# Fitting a minibinder to a Cruoricaptor ignavus lipoprotein

A tyrosine on one of the target's strands is the landmark of this site, with both an aromatic ring and a hydroxyl to offer. The target is a lipoprotein from Cruoricaptor ignavus, possibly just one domain of it, and the binder has 68 residues. All structures and effects described here come from computation, and none is measured experimentally.

Target sequence: MLGIFAASCAGDDDICLHSEGTPRLKMKFKDSAGRLATLDSLYISADYGGGTQAVVQAARVDSVLVPLRIDGSGSTLLEIRRRKAEMPARLQLQYAEQAEYVSPACGIRKLYRDVRYQLHPAAGARAAEPAQNEITDEIRTHLYITF

Starting binder: YYYPYEEMPEEFAKAAIRYLKRKGGKRAIRKFLRYFRRKLKYAKKRGNKFRVKNLKKIIKLFEKEIKA

Predicted structure:
């Protein structure tokens, strides 16, 4: 019953059993006709506060999961391109970051509320279409990018 | 993914207190306070200064909530 509380109070050697942790941004892609698309290649970089670093390099990709910041900044900047050497599109996310209690063994996870997206087009990325304004799990797509 | 209480002790304590108030009020908070006090005793015996520091932060926040 409510023994989840009591079971979570075990000793220091407890292992956090896997459950849904901090969700990543789930992105899919559309073509000019609005159909779901598979990209031949995709490069995404993110600035997590220390400068831009590569986080996705994928081929024949129809969906990606991109981690967001967890430092309370309320913003994550992504750079998106389809070729290794081209001017990236910039996607700015803004949100309210929420800490959610999980258990003593697992600690907390982060959730993202009131999510807004601003796309600065480049590299053929023309539009950002939010499917939701929250990022609280990885089950349904959060954002579509039209190329 | 998950951020253990040692990594973000203040955020953990605040989130845990919010959850526990909904589940069982001060009774639930006292139960968790006893749990973290046992953890602190164990961390002190093992000489784990980092864990001791972070557990003290958590316990302080739980004690404050009980007195409020």
């Amino acid at each position: 019953m409510l023994g989840i509380f009591a079971a979570s109070c075990a000793g220091d050697d407890d292992i956090c059993l896997h459950s849904e942790g901090t969700p990543r941004l789930k992105m899919k892609f559309k073509d000019s006709a609005g159909r779901l698309a598979t990209l031949d290649s995709l490069y995404i970089s993110a600035d997590y506060g220390g400068g831009t670093q590569a986080v996705v390099q994928a081929a024949r990709v129809d969906s990606v999961l991109v981690p967001l910041r967890i430092d309370g900044s309320g913003s994550t900047l992504l750079e998106i391109r389809r070729r290794k050497a081209e001017m990236p599109a910039r996607l700015q996310l803004q949100y309210a970051e929420q800490a959610e209690y999980v258990s003593p063994a697992c600690g907390i996870r982060k959730l993202y509320r009131d999510v807004r997206y601003q796309l600065h087009p480049a590299a053929g990325a023309r539009a950002a279409e939010p499917a939701q304004n929250e990022i609280t799990d990885e089950i349904r797509t959060h954002l579509y990018i039209t190329f | 993914y998950y951020y253990p209480y040692e990594e973000m002790p203040e955020e953990f304590a605040k989130a845990a207190i919010r959850y526990l108030k909904r589940k069982g009020g001060k009774r639930a908070i006292r139960k968790f306070l006893r749990y973290f006090r046992r953890k602190l005793k164990y961390a002190k015996k093992r000489g784990n200064k980092f864990r001791v520091k972070n557990l003290k932060k958590i316990i302080k926040l739980f004690e404050k909530e009980i007195k409020a």

That tyrosine is target Y101, and the binder's first helix lies against it. The binder's N-terminal loop runs past target T22 and I108, while its second helix reaches target P104 and D12. Each step makes substitutions in the template, meaning the best design so far, and is compared with it.

## 1. A15I+R18Y

With A15I+R18Y, predicted affinity decreases. In the template's first helix, A15 nestles against target A99 and Y101, and R18 hydrogen bonds to the backbone of target A99. The variant has no reliable modelled placement. A branched isoleucine may crowd the alanine's space, or tyrosine may be unable to replace the arginine's bond. Neither substitution is kept.

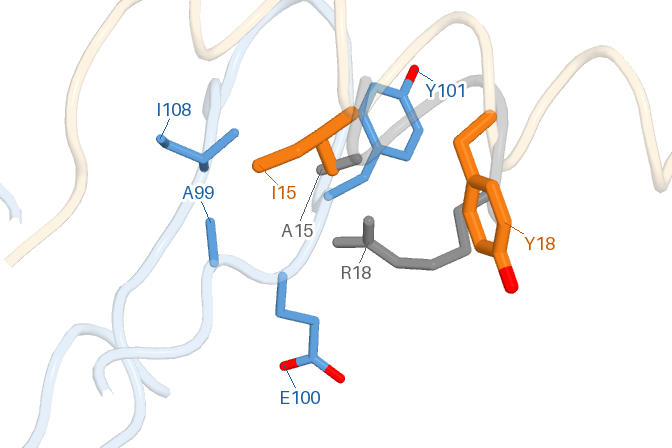
A15I+R18Y near target A99, Y101 and I108, with old side chains gray, new ones orange and target residues blue. In every panel, a dashed line is a polar contact in that particular model; the text counts only contacts that most of the models share.

## 2. Y2F+M8R

Y2F+M8R leaves predicted binding about the same. Binder F2 keeps the tyrosine's contacts with target C16, E20, G21, V102 and C106 and adds H18, but loses the hydrogen bonds to S19. Binder R8 trades methionine's packing against target I70, I108 and K110 for a bond to the I70 backbone, bringing its positive charge near K110. Gains and losses may cancel, and the template stays.

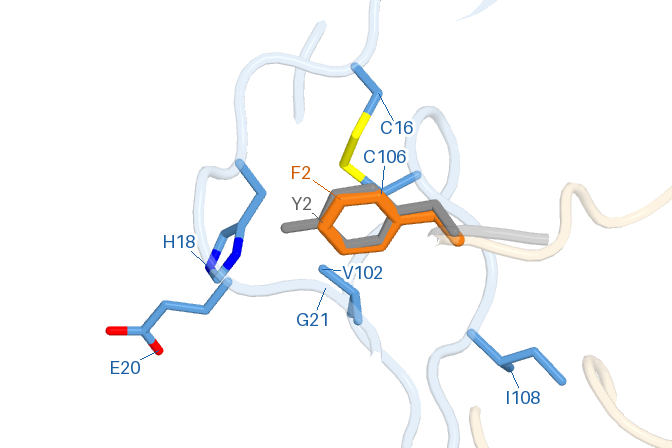
Y2F beside target C16, H18, V102 and C106.

## 3. Y1S+L20H

Y1S+L20H is predicted to bind more tightly. Binder S1 gives up the tyrosine's contact with target R24 but retains the hydrogen bonds to T22, which use the binder's backbone and need no ring. In the first helix, L20 has no consistent partner, whereas H20 rests against target Y101 and hydrogen bonds to it. Binder Y2 also picks up bonds to target H18.

The histidine is a plausible source of the gain, though its effect cannot be separated from the serine's. Both enter the template.

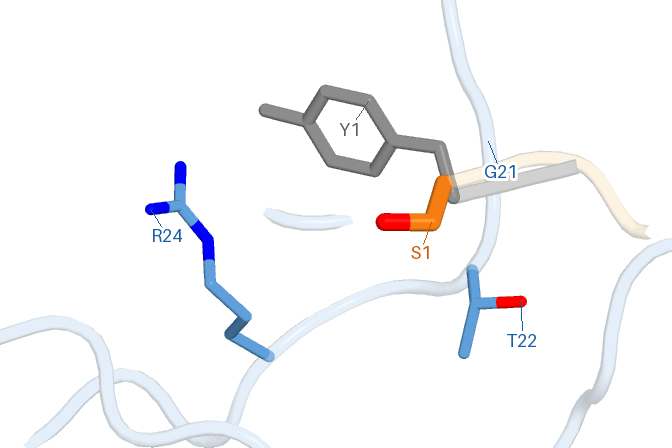
Y1S next to target G21, T22 and R24.

## 4. Y3F+Y5F

Removing hydroxyls from the N-terminal loop with Y3F+Y5F makes no appreciable difference in silico. Binder F3 keeps the backbone bond to target I108 and the contact with I70, and also touches I108, R109 and K110. Position 5 only grazes the target with either ring. Neither hydroxyl seems important, and the template is unchanged.

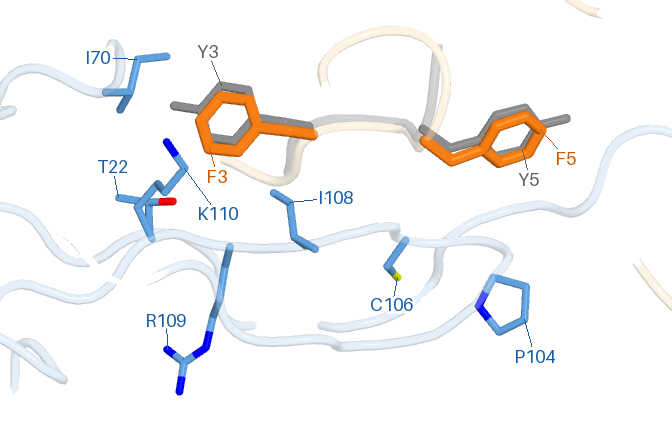
Y3F+Y5F with target I70, P104, I108 and K110.

## 5. E11V+A16N

E11V+A16N is predicted to weaken binding greatly. No dependable complex emerges, so the template's first helix provides the only clues. There, E11 forms a salt bridge with target K110, which valine cannot make, and A16 sits against target Y101, where a larger, polar asparagine may not fit. Either could be responsible, and both are dropped.

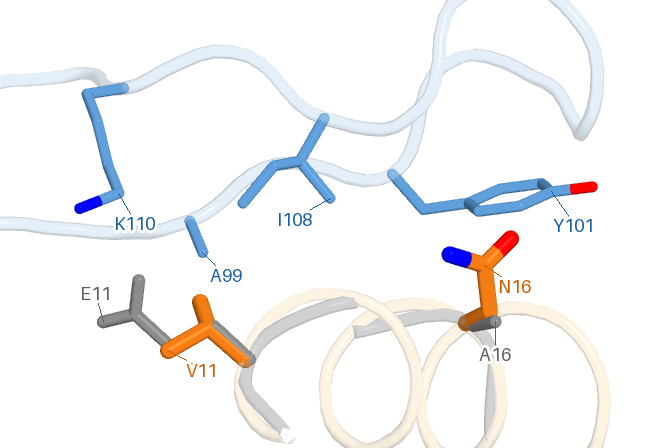
E11V+A16N laid onto the earlier design's pose, near target A99, Y101, I108 and K110.

## 6. Y3I

Y3I outperforms the template by a wide margin in silico. Binder I3 preserves the backbone bond to target I108, and where the tyrosine leans on I70 alone, it nestles among I70, I108 and K110. Binder Y2 loses a hydrogen bond to target H18.

Phenylalanine reaches these residues too, with no net benefit in step 4, so shape is the likelier explanation. A compact, branched side chain probably fits this hydrophobic patch better than a flat ring, and isoleucine also favors an extended backbone. I3 is carried forward.

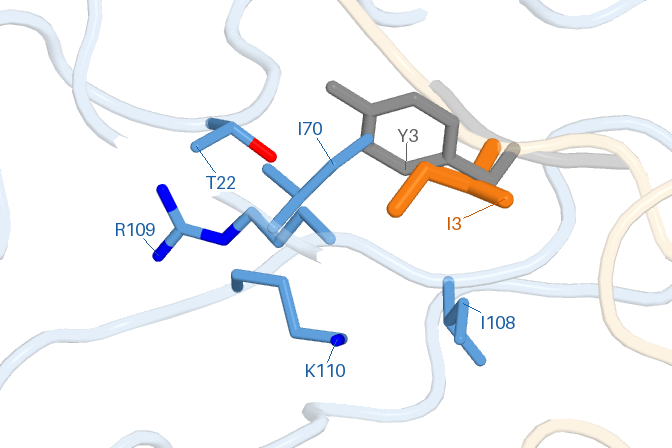
Y3I among target I70, I108 and K110.

## 7. Y2F+F36W

The pair Y2F+F36W is expected to help. Binder F2 loses the tyrosine's bonds to the backbone of target H18 and E20 but stays in the pocket formed by C16, H18, E20, G21, V102 and C106. In the second helix, W36 touches target P104 as F36 does, offering a broader ring to the proline. Binder K39 gains a salt bridge with target D12, while binder F32 loses contact with P104.

Y2F is also part of the neutral step 2, which hints at a role for tryptophan, but the template and partner substitution differ. Both join the template.

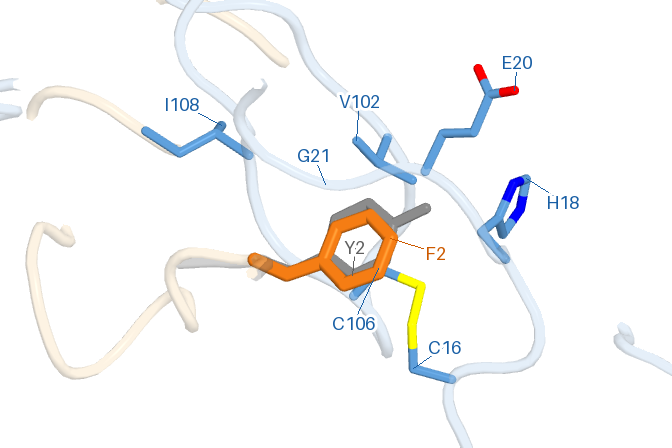
Y2F in the pocket of target C16, H18, G21, V102 and C106.

## 8. R18Q+K31R

Predicted affinity holds steady with R18Q+K31R. Binder Q18 lacks the arginine's bond to the target A99 backbone, and position 31 in the second helix has no lasting contact either way. The bridge from binder K39 to target D12 also disappears. Both interactions seem dispensable, which shifts suspicion in step 1 toward A15I or the added tyrosine. The template stands.

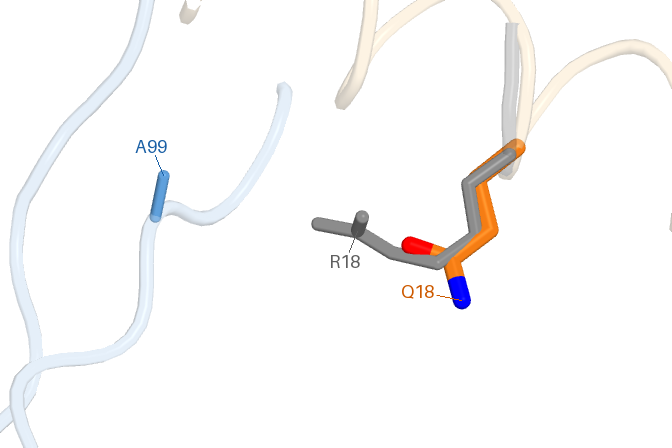
R18Q beside target A99.

## 9. F2H+R46E

F2H+R46E performs much like the template in silico. Binder H2 keeps most of the phenylalanine's pocket contacts, losing target H18 but hydrogen bonding to S19 and the E20 backbone. The pocket evidently accepts a polar ring too. In the second helix, R46 has no regular partner, and E46 puts a negative charge near target D12 at no obvious net cost. Neither is adopted.

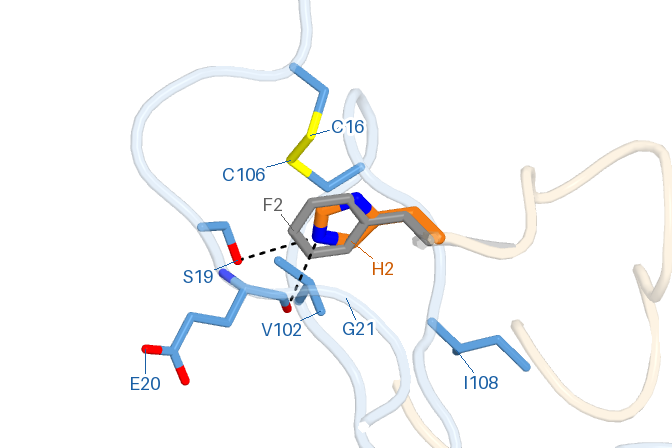
F2H with target C16, S19, E20, V102 and C106.

## 10. E7T+Y42I

E7T+Y42I is expected neither to help nor to hurt. Binder E7, in the loop, only brushes target I70, and T7 has no persistent contact. In the second helix, Y42 skims target C9 and D12, while I42 settles against D12. An aliphatic group probably gains little beside a carboxylate. The template remains as it is.

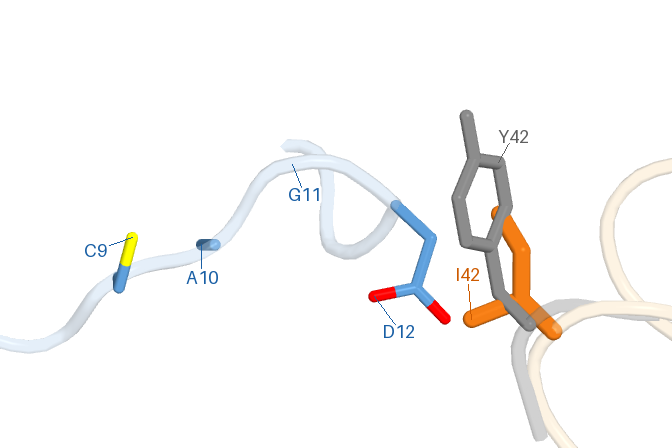
Y42I near target C9, A10, G11 and D12.

## 11. P4F+R38L

With P4F+R38L, predicted binding is essentially unchanged. Binder P4 lightly touches target C106 and G107, whereas F4 lies against A105 and C106. Position 38 in the second helix stays out of the interface, and binder K39 switches its salt bridge from target D12 to D14. The new packing may be too peripheral to matter, or offset by losing proline's rigidity. The pair is set aside.

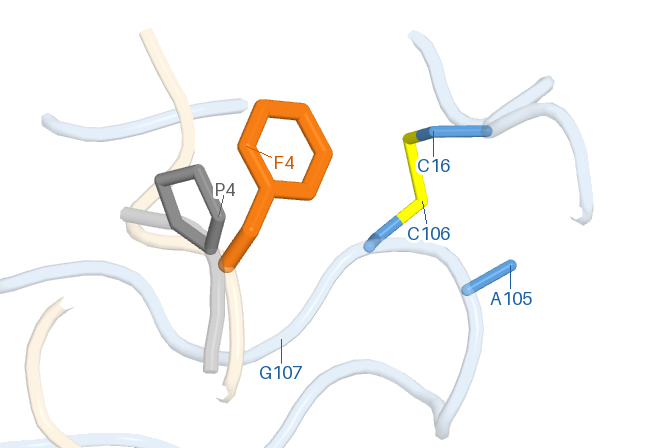
P4F alongside target A105, C106 and G107.

## 12. F12Q+R46K

Predicted affinity decreases sharply with F12Q+R46K, and the variant cannot be placed with confidence. In the template, F12 extends from the first helix onto target Y101, G107 and I108, a largely nonpolar surface that glutamine would cover poorly. R46K is a conservative change at a position that tolerates glutamate in step 9. Losing the ring is therefore the likelier cause. Both are rejected.

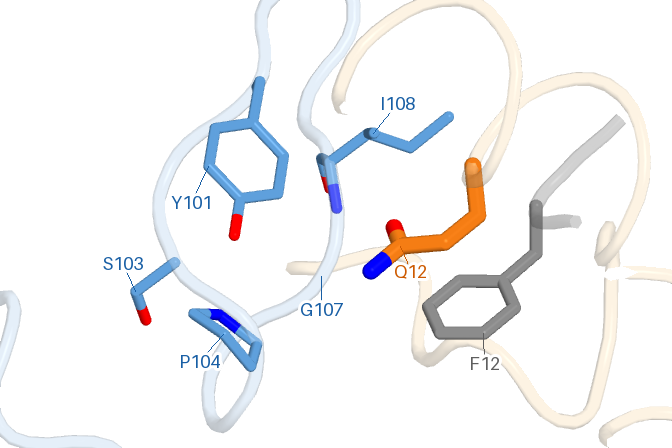
F12Q facing target Y101, P104, G107 and I108.

## 13. S1Y+I3Y

Restoring the original tyrosines with S1Y+I3Y is expected to hurt considerably. The contacts do not explain this: binder Y1 still bonds to target T22, and binder Y3 has the same partners as isoleucine, namely target I70, I108 and K110. The result agrees with step 6, where isoleucine alone beats tyrosine, although position 1 may contribute. The template keeps S1 and I3.

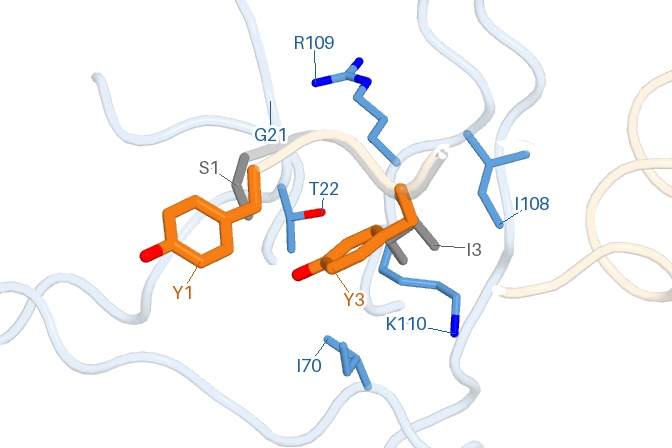
S1Y+I3Y near target T22, I70, I108 and K110.

## 14. A16K+R38Q

A16K+R38Q is predicted to bind far more weakly, with no trustworthy binding geometry. In the template, A16 lies against target Y101, while R38 has no stable contact and tolerates leucine in step 11. Both variants that enlarge position 16 fare badly, suggesting little room beside Y101, though each carries a second substitution. The template is retained.

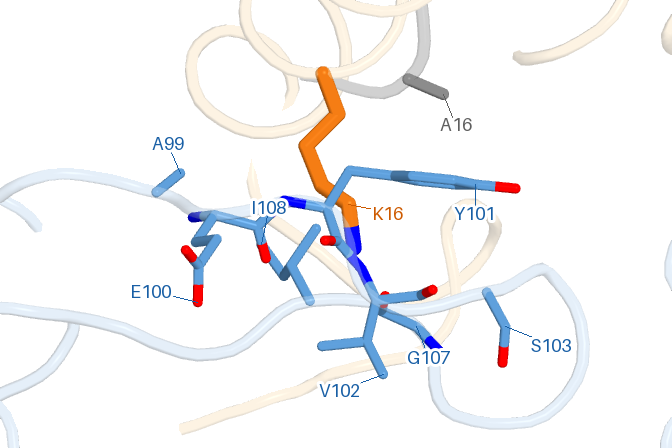
A16K laid onto the earlier design's pose, near target A99, Y101 and I108.

## 15. E11H

E11H underperforms in silico. Binder E11 forms a salt bridge with target K110 and touches A99 and I108, while H11 makes only a hydrogen bond to K110. Removing the negative charge near target E97 evidently does not compensate. This single substitution suggests that the charge pair and its accompanying packing matter, consistent with step 5. Glutamate stays.

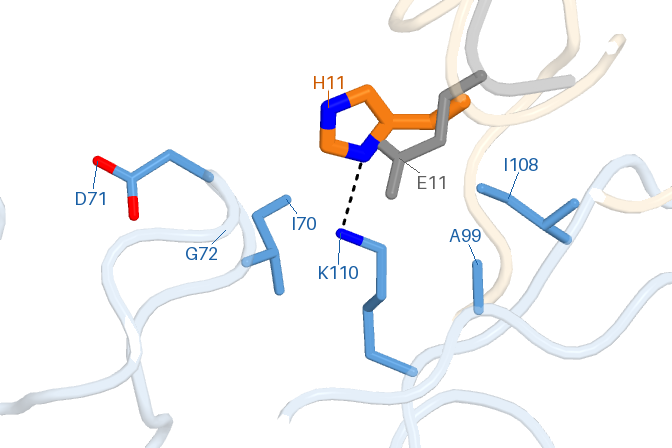
E11H near target A99, I108 and K110.

## 16. F2P+M8I

F2P+M8I is predicted to weaken binding. Binder P2 still reaches target V102 and C106 but loses C16 and H18, and binder S1 no longer hydrogen bonds to target T22. Binder I8 touches target I108 in place of methionine's I70. Proline may distort the N-terminal backbone while filling less of the pocket, though M8I could share the blame. Neither is kept.

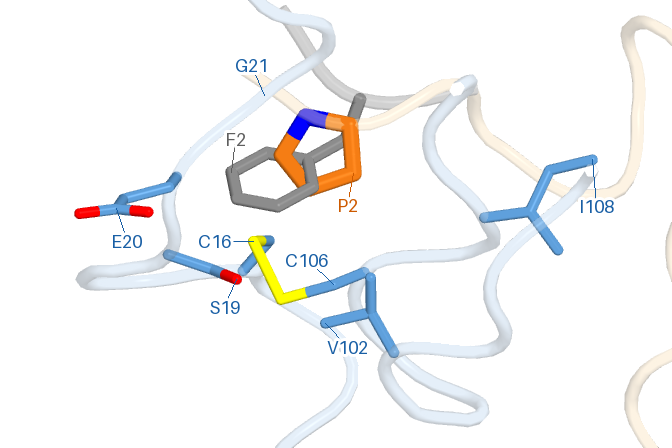
F2P with target C16, S19, E20, V102 and C106.

## What this target wants

The best design is the template from step 7, carrying Y1S+Y2F+Y3I+L20H+F36W. It far outperforms the starting binder in silico, and its interface is modelled with confidence.

Final binder: SFIPYEEMPEEFAKAAIRYHKRKGGKRAIRKFLRYWRRKLKYAKKRGNKFRVKNLKKIIKLFEKEIKA

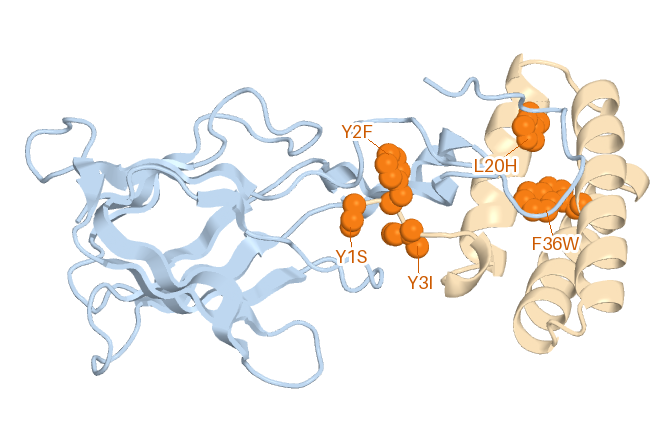
The final complex, with the target pale blue, the binder pale orange and side chains that differ from the start as orange spheres.

The predictions favor an N-terminal loop held by backbone hydrogen bonds to target T22 and I108. Binder position 2 accepts phenylalanine, tyrosine or histidine in the pocket by target V102 and C106. Position 3 gives the clearest gain, preferring isoleucine to tyrosine against target I70 and I108.

In the first helix, the predictions favor glutamate at 11 opposite target K110, an aromatic ring at 12, and small residues at 15 and 16 against target Y101. Histidine at 20, also beside Y101, and tryptophan at 36, against target P104, each belong to a favorable pair. Binder positions 5, 7, 31, 38, 42 and 46 look permissive.

The changes to avoid are tyrosine at binder position 3 and loss of the glutamate at 11. On the less direct evidence of paired substitutions, the predictions also disfavor proline at 2, a polar replacement for the ring at 12, and extra bulk at 15 or 16.